Reshaping a nanobody against a bacterial phosphatase

The surface this nanobody covers on its target, a Micrococcales protein-tyrosine-phosphatase, is mostly helical, with a hydrophobic patch bordered by polar and charged side chains. All structures and binding effects here are computed, and none is measured.

Target sequence: MHTFSILTVCSGNICRSPLAEQLLRVGLASWPQIQLASAGTIGLTGQGMPAQAADLSRHFGGDPSAHVAQELTEQHVQSANLVFAMSREHRRAIVELVPRAIRYTFTIREFARLVADLTDDDLDEAAALPIDDLVGRLSTLIGLAASQRGAVAPLVSADDDDVVDPYRRSDEVYVESAQQLVPAINAVTALFHRAATVQPK

Starting nanobody: QVQLQESGGGLVQAGGSLRLSCAASAALRRITSAGWYRQAPGKERAAAAAAFQNGGTLAADSVKGRFTISRDNAKNTVYLQMNSLKPEDTAVYYCAAQPKSSPYRQYWGQGTQVTVSS

Structure prediction before any mutation:
Amino acid sequence: MHTFSILTVCSGNICRSPLAEQLLRVGLASWPQIQLASAGTIGLTGQGMPAQAADLSRHFGGDPSAHVAQELTEQHVQSANLVFAMSREHRRAIVELVPRAIRYTFTIREFARLVADLTDDDLDEAAALPIDDLVGRLSTLIGLAASQRGAVAPLVSADDDDVVDPYRRSDEVYVESAQQLVPAINAVTALFHRAATVQPK
Amino acid sequence: QVQLQESGGGLVQAGGSLRLSCAASAALRRITSAGWYRQAPGKERAAAAAAFQNGGTLAADSVKGRFTISRDNAKNTVYLQMNSLKPEDTAVYYCAAQPKSSPYRQYWGQGTQVTVSS
């Protein structure tokens, strides 16, 4: 069976990347062919999510109960169709580990920025595939997003592509982290829905 | 360009209430997420509350139960209802928002002063 694999990556794999994994799973639950996983560049192997991060997941409908942190490996990156880094530092670490992954690795906020203005006409490649070829349709989005790196104006502040690290920080930092991350997740899930359902012209 | 305009700040006695408003420019029709941040003298700016497109909200523990963030999607306006105000709530309050058309970009207002006297 064809699957479309998404990997989310932060440092410890206990706050940002498992939250992203769980919320993407919720938003993409209609398509069992989409598989989610997360890992950390300095993974706190074996640990669950801190209470504040788990509470955020539950607040947005995620299920944090089964999460077990793991360290990022080359195999994780090589096996993924799409990798979402939580920050530019994480994106750099992923690409240093597997250089060819630059073609399918984005910060999640970068991805949201790159695809923000796409219309259904921009989805012609996905629309040309049968509606039951979900993996093929979603795969067109990777090249489409990458092509936007040359077309979309650079950020005024590069930090706007990062999700702030809330680990061992105040509740206010968790609120800020959620405000940064959740809209990017919603942009991803909305685009995936559009690509999965767009009709041929 | 997108602009956010805060209003409703001022001087209030402890235990009192204020309602802050954040109106987006006509270029924004919908806000996918919004937040109220505050910066007290000598402190870093910190998130007090956030509201999301699905209607969910978050509040920092220091204001939970006292501050309520809400949205009027028709007016593209975000509110912060502040009740049971304490002198520790004295700060400049900033609105921040990510519009639907630019969900990757956070826009900031210029801030409004809230002063809570004892």
């Amino acid at each position: 069976m064809h699957t479309f694999s998404i990997l989310t990556v932060c440092s410890g794999n206990i706050c940002r990347s498992p939250l992203a994994e769980q919320l993407l799973r919720v938003g993409l639950a209609s398509w069992p062919q989409i598989q989610l996983a997360s890992a950390g560049t300095i993974g706190l192997t074996g640990q669950g999510m801190p209470a504040q991060a788990a509470d955020l997941s539950r607040h947005f409908g995620g299920d944090p109960s089964a999460h077990v942190a793991q360290e990022l490996t080359e195999q994780h990156v090589q096996s993924a169709n799409l990798v979402f880094a939580m920050s530019r530092e994480h994106r750099r670490a992923i690409v240093e580990l597997v250089p060819r992954a630059i073609r399918y690795t984005f910060t999640i906020r970068e991805f949201a920025r790159l695809v923000a203005d796409l219309t259904d006409d921009d989805l012609d490649e996905a629309a040309a595939l049968p509606i039951d070829d979900l993996v093929g349709r979603l795969s067109t989005l990777i090249g489409l997003a990458a092509s936007q790196r040359g077309a979309v104006a650079p950020l005024v502040s590069a930090d706007d592509d990062d999700v702030v690290d809330p680990y061992r920080r105040s509740d206010e930092v968790y609120v800020e982290s959620a405000q940064q991350l959740v809209p990017a997740i919603n942009a991803v899930t909305a685009l995936f829905h559009r690509a999965a359902t767009v009709q041929p012209k | 360009q997108v602009q956010l305009q805060e209003s409703g700040g001022g001087l209030v006695q402890a235990g009192g209430s204020l309602r802050l408003s954040c109106a987006a420019s006509a270029a924004l029709r919908r806000i996918t997420s919004a937040g109220w941040y505050r910066q007290a003298p000598g402190k870093e700016r910190a998130a007090a509350a956030a509201a999301f497109q699905n209607g969910g909200t978050l509040a920092a523990d220091s204001v939970k139960g006292r501050f309520t963030i809400s949205r009027d999607n028709a007016k593209n306006t975000v509110y912060l209802q502040m009740n049971s105000l304490k002198p520790e709530d004295t700060a400049v309050y900033y609105c921040a928002a990510q519009p639907k058309s630019s969900p990757y970009r956070q826009y900031w207002g210029q801030g409004t002063q809230v002063t809570v006297s004892s």

Numbering runs sequentially along each chain, not by an antibody scheme. Every replacement is in the binder, and each mutant is built from and compared with the working design, the best so far.

What do S33H, F52Y, T57V and R105F do together?

Prediction: Computed binding goes down sharply, leaving no reliable pose. Binder F52, in CDR2, ordinarily rests against target F60, A178, Q179 and V182. An added hydroxyl may suit that largely nonpolar site poorly, but any of the replacements could be responsible.

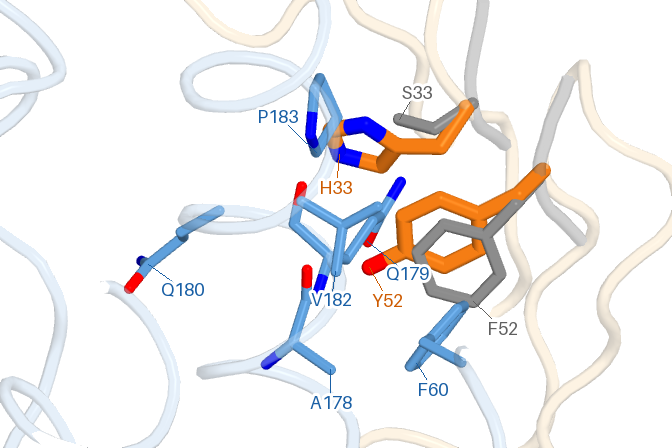
F52Y and S33H overlaid on the earlier pose near target F60, Q179 and P183, with old side chains gray, new ones orange and target residues blue. Throughout, dashed lines are the polar contacts of just the one model drawn; the text follows the consensus of the predictions, so the two can differ.

How does L58N fare with R105D?

Prediction: The pair is predicted to be strongly deleterious, with no dependable placement. Binder L58 sits among target L56, H59, F60 and V175, where a polar amide probably substitutes badly for leucine.

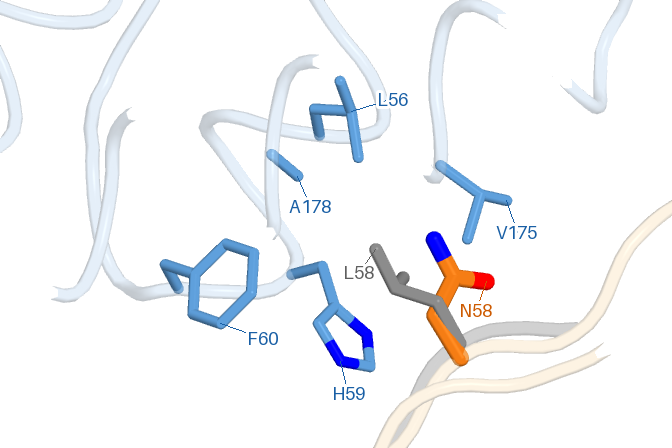
L58N overlaid on the earlier pose beside target L56, H59, F60 and V175.

What about S33L and A96P?

Prediction: This mutant is far inferior by the score and has no convincing pose. Both original residues only graze target Q179, so lost contacts explain little. Leucine may crowd the interface, or proline may distort the base of CDR3.

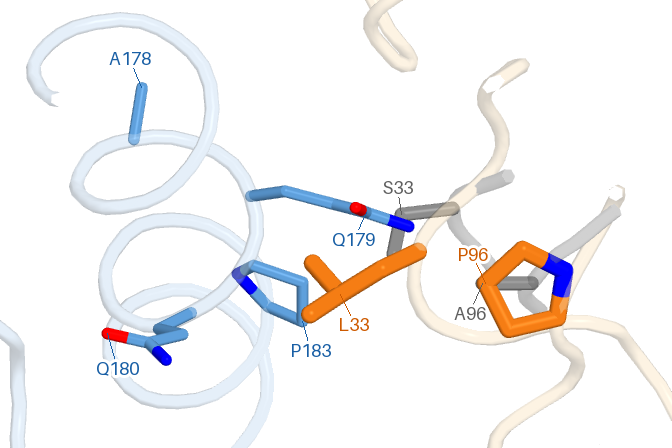
S33L and A96P overlaid on the earlier pose near target Q179 and P183.

What follows from T32E and G56V?

Prediction: Computed binding goes up greatly, and this becomes the working design. In CDR1, binder T32 only brushes target P183, whereas glutamate lies against P183 and N186 and hydrogen-bonds to N186. In CDR2, valine supplies a nonpolar side chain that glycine lacks, covering target H59 and F60. Either or both may account for the gain.

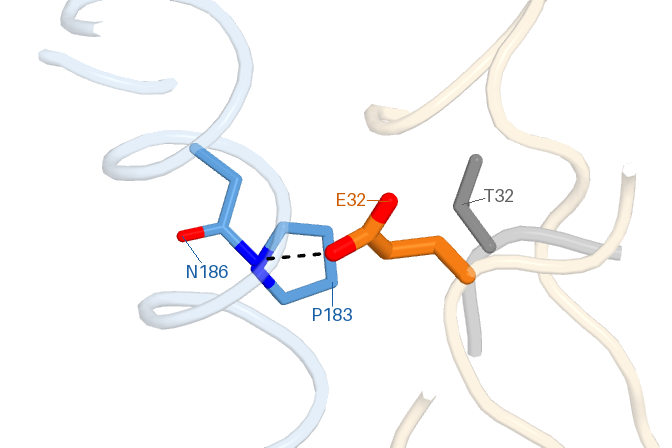
T32E beside target P183 and N186.

How do F52M and Q106H compare?

Prediction: They are predicted to be very harmful. Methionine trades the ring's contact with target A178 for one with P183, and may fill the site less snugly. Histidine loses the hydrogen bond from binder Q106 to target Q179.

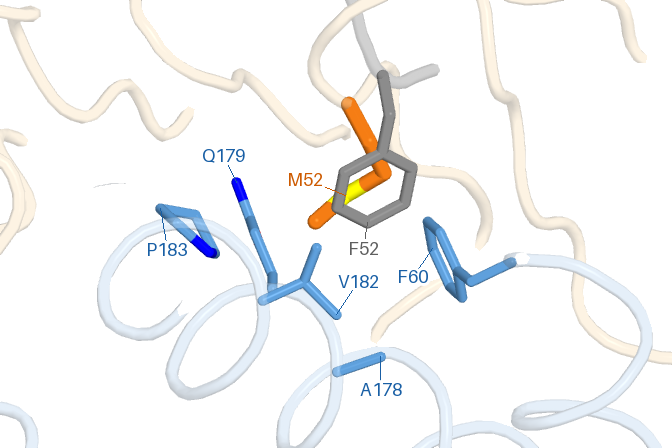
F52M among target F60, A178, Q179, V182 and P183.

What happens with E32L, F52W, L58F and Y104E?

Prediction: Computed binding falls steeply, and no trustworthy pose emerges. Larger rings at binder 52 and 58 may overfill the hydrophobic patch. Leucine also cannot hydrogen-bond to target N186, and glutamate at binder 104 could be repelled by nearby target aspartates.

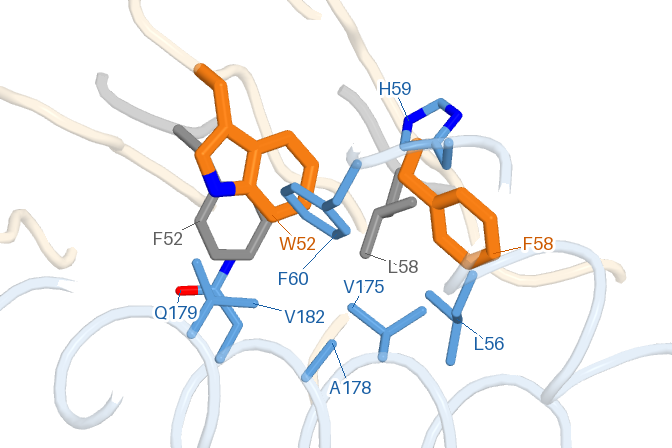
F52W and L58F near target L56, F60, V175 and V182.

Where do S33N, Q98T, S102R and Y104N lead?

Prediction: The set is predicted to be beneficial and joins the working design. Binder N33 hydrogen-bonds to both the side chain and backbone of target Q179, while T98 gives up a bond to that backbone and rests on target P183. In CDR3, previously unengaged position 102 forms a salt bridge to target D117. Binder N104 keeps tyrosine's contacts with target R109 and R113, adding packing against D160 and a hydrogen bond to D161. The polar pairings plausibly help, though none is tested alone.

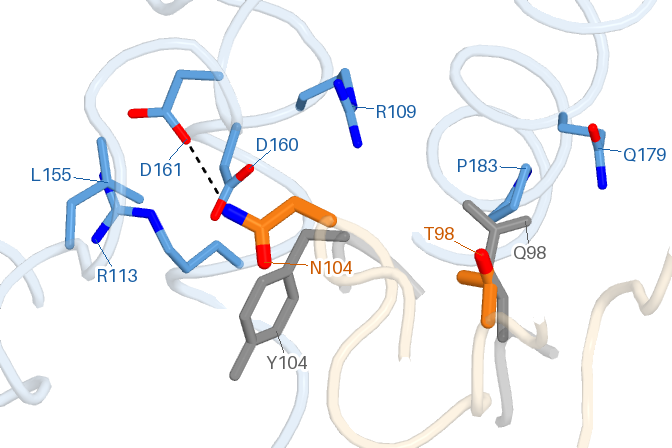
Y104N and Q98T with target R109, R113, D160, D161, Q179 and P183.

What comes of R29S, N33T, K100I and Q106K?

Prediction: They are predicted to be neutral, so the working design stays. Threonine abandons the hydrogen bonds from binder N33 to target Q179 and leans on P183, while binder K106 gains a salt bridge to target E176, perhaps in compensation. Binder 29 and 100 make little or no contact either way.

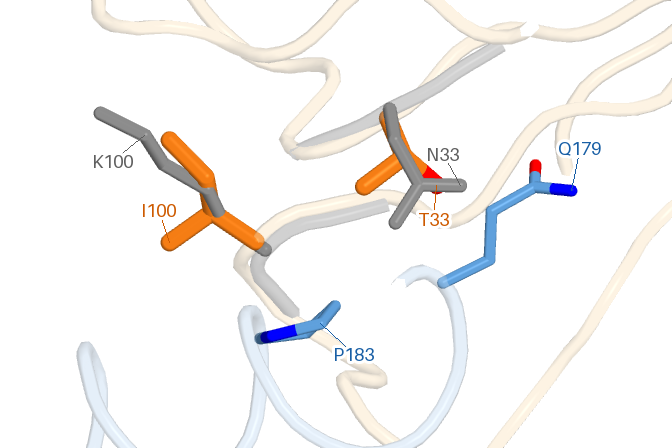
N33T and K100I with target Q179 and P183.

How does the binder respond to G35K, L58N, K100Y and N104V?

Prediction: Computed binding drops a long way, with no credible pose. Binder 58 again turns polar in a nonpolar site, valine cannot reproduce the hydrogen bond from binder N104 to target D161, and lysine may not fit where glycine stands.

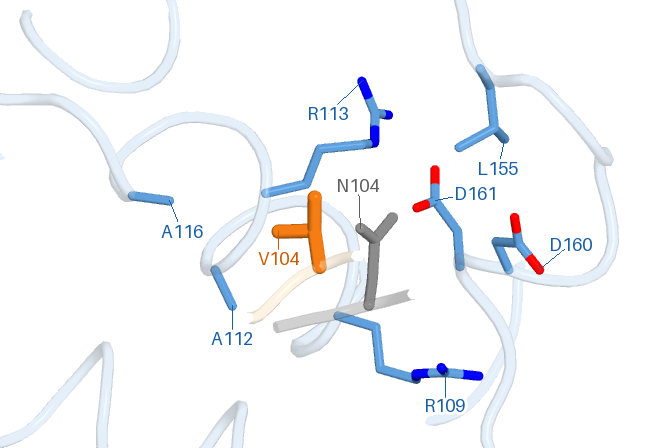
N104V overlaid on the earlier pose near target R109, R113, D160 and D161.

What is the effect of E32Q with R105S?

Prediction: The mutant is inferior by the score. Glutamine stays against target P183 but loses the hydrogen bond to N186, and serine no longer reaches target V156. Binder N33 also loses a bond to target Q179, so several small losses may add up.

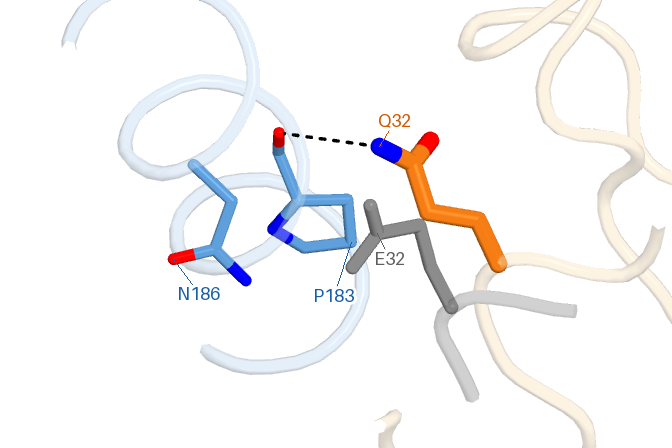
E32Q beside target P183 and N186.

What if E32D, A50W, L58N and R105F are combined?

Prediction: The combination is predicted to be highly deleterious and yields no reliable pose. Besides the loss of binder L58, tryptophan may be too bulky where binder A50 sits against target Q179.

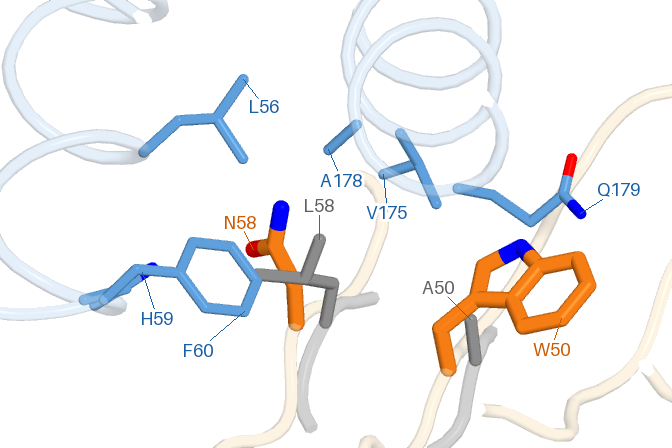
L58N and A50W near target F60, V175 and Q179.

And G35F, F52Y, L58F and P103R?

Prediction: These are predicted to be severely harmful, with the binder's placement uncertain. Every side chain grows, which suggests crowding. Arginine also displaces the compact binder P103 from its seat on target A112, A116 and P183.

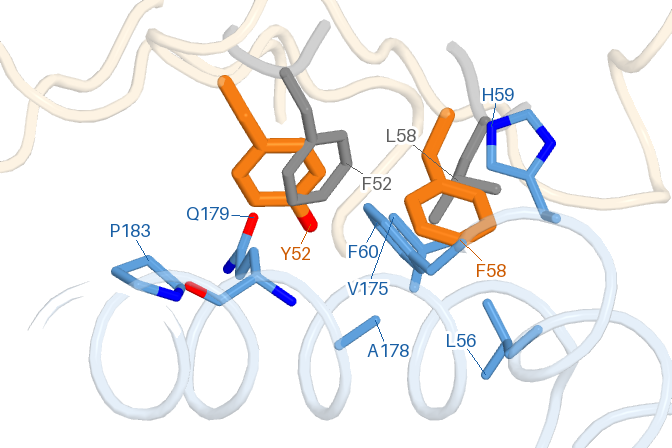
L58F and F52Y near target L56, F60, V175 and Q179.

What do F52L and L58P change?

Prediction: Computed binding goes down heavily. Leucine at binder 52 keeps target F60 and Q179 but misses A178 and V182, and proline at 58 retains only target V175. Thinner coverage of the hydrophobic patch is the likely cause.

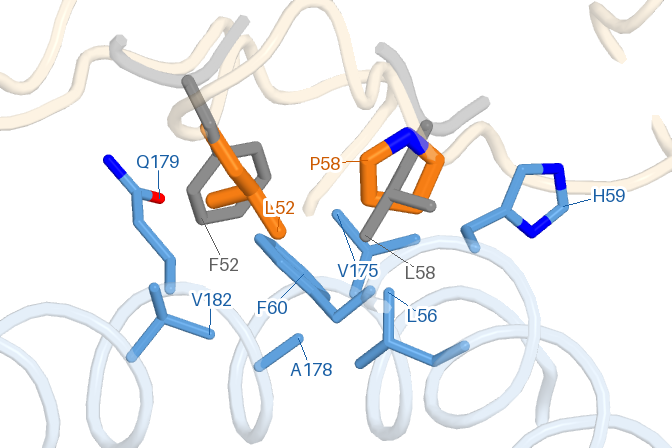
F52L and L58P with target L56, H59, F60, V175 and V182.

How do E32Y and A59I fare?

Prediction: They are predicted to be harmless but no improvement, and are not kept. Tyrosine spreads over target P183, N186 and A187 without glutamate's hydrogen bond, suggesting that packing can stand in for it. Binder 59 scarcely meets the target in either form.

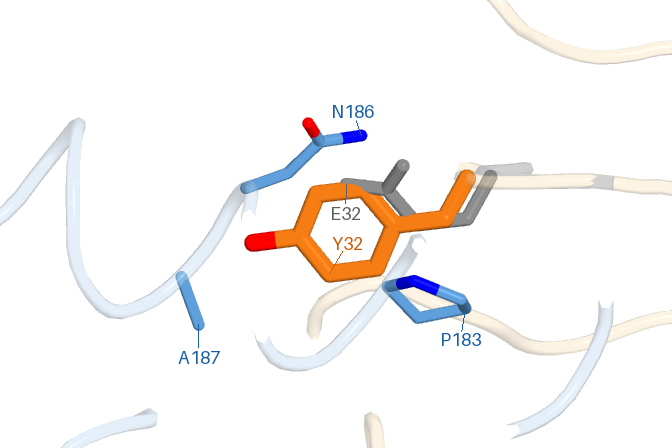
E32Y beside target P183, N186 and A187.

What results from F52Y plus V56I?

Prediction: The pair is predicted to be deleterious. Isoleucine covers target H59 and F60 as valine does. Tyrosine gains hydrogen bonds to target Q179 but loses A178, and binder Y37 lets go of Q179, so the new bonds may come at the expense of existing contacts.

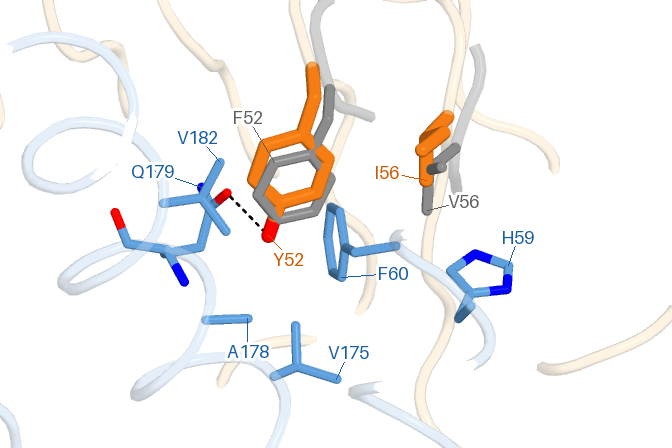
F52Y and V56I with target H59, F60, A178, Q179 and V182.

What about T57I with R105L?

Prediction: Computed binding is about unchanged, and the working design stands. Binder 57 only skims target H59 before and after. Leucine at 105 exchanges contact with target V156 for D160, while binder N104 loses its bond to target D161, suggesting some tolerance at this edge.

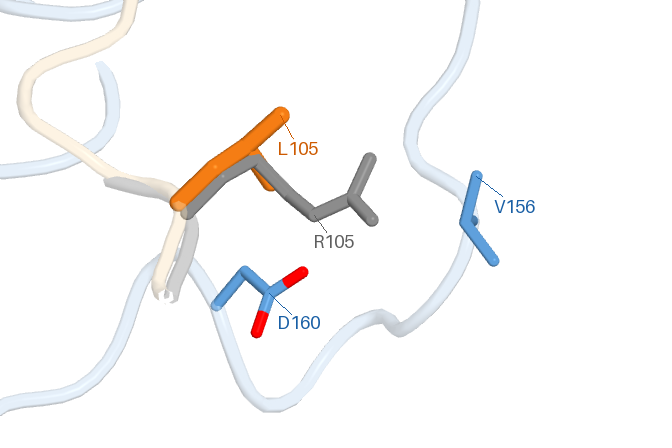
R105L near target V156 and D160.

What do A34L and P103W do?

Prediction: The mutant is much inferior by the score. Binder 34 remains marginal to the interface. Tryptophan reaches target R109, A112, R113 and A184, but binder N104 loses its hold on target R109 and binder T98 leaves target P183. The large ring may push CDR3 out of position.

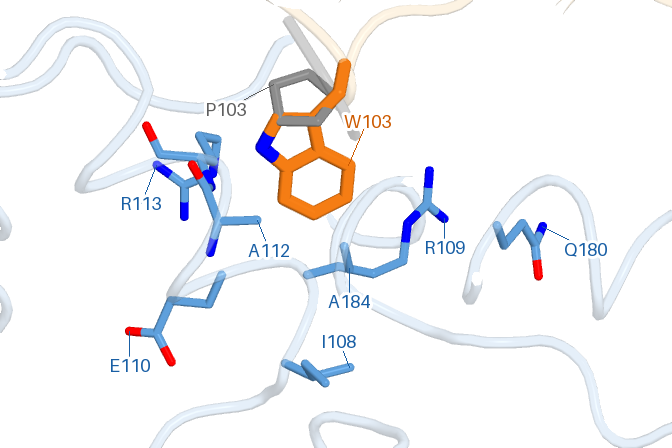
P103W among target R109, A112, R113 and A184.

The best design overall carries T32E, S33N, G56V, Q98T, S102R and Y104N. It is far superior to the start by the score, and its interface is predicted with confidence.

Final nanobody: QVQLQESGGGLVQAGGSLRLSCAASAALRRIENAGWYRQAPGKERAAAAAAFQNGVTLAADSVKGRFTISRDNAKNTVYLQMNSLKPEDTAVYYCAATPKSRPNRQYWGQGTQVTVSS

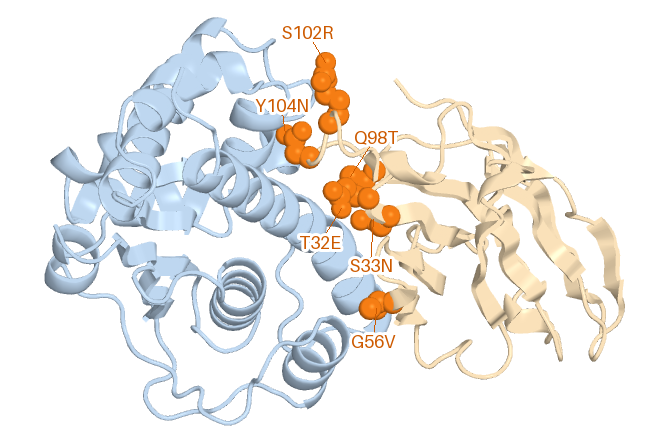
The whole final complex, with the target pale blue, the binder pale orange and side chains that differ from the start as orange spheres.

What does this target want from a binder?

The predictions favor close-fitting hydrophobic side chains over target L56, H59, F60, V175 and V182: phenylalanine at binder 52, leucine at 58 and valine at 56. Every mutant altering 52 or 58 fares worse, though always with other replacements present.

Around that patch, they favor hydrogen-bonding side chains at binder 33 and 37 for target Q179, and glutamate or tyrosine at 32 for target P183 and N186. In CDR3, the favored design places arginine at 102 opposite target D117, compact proline at 103, and asparagine at 104 beside target R109 and D161. Binder 29, 57, 59 and 100 appear more forgiving.

The models argue against polar, shorter or larger residues at binder 52 and 58, and probably against bulk at 35, 50 and 103. New contacts seem to bring little when they disturb those already in place.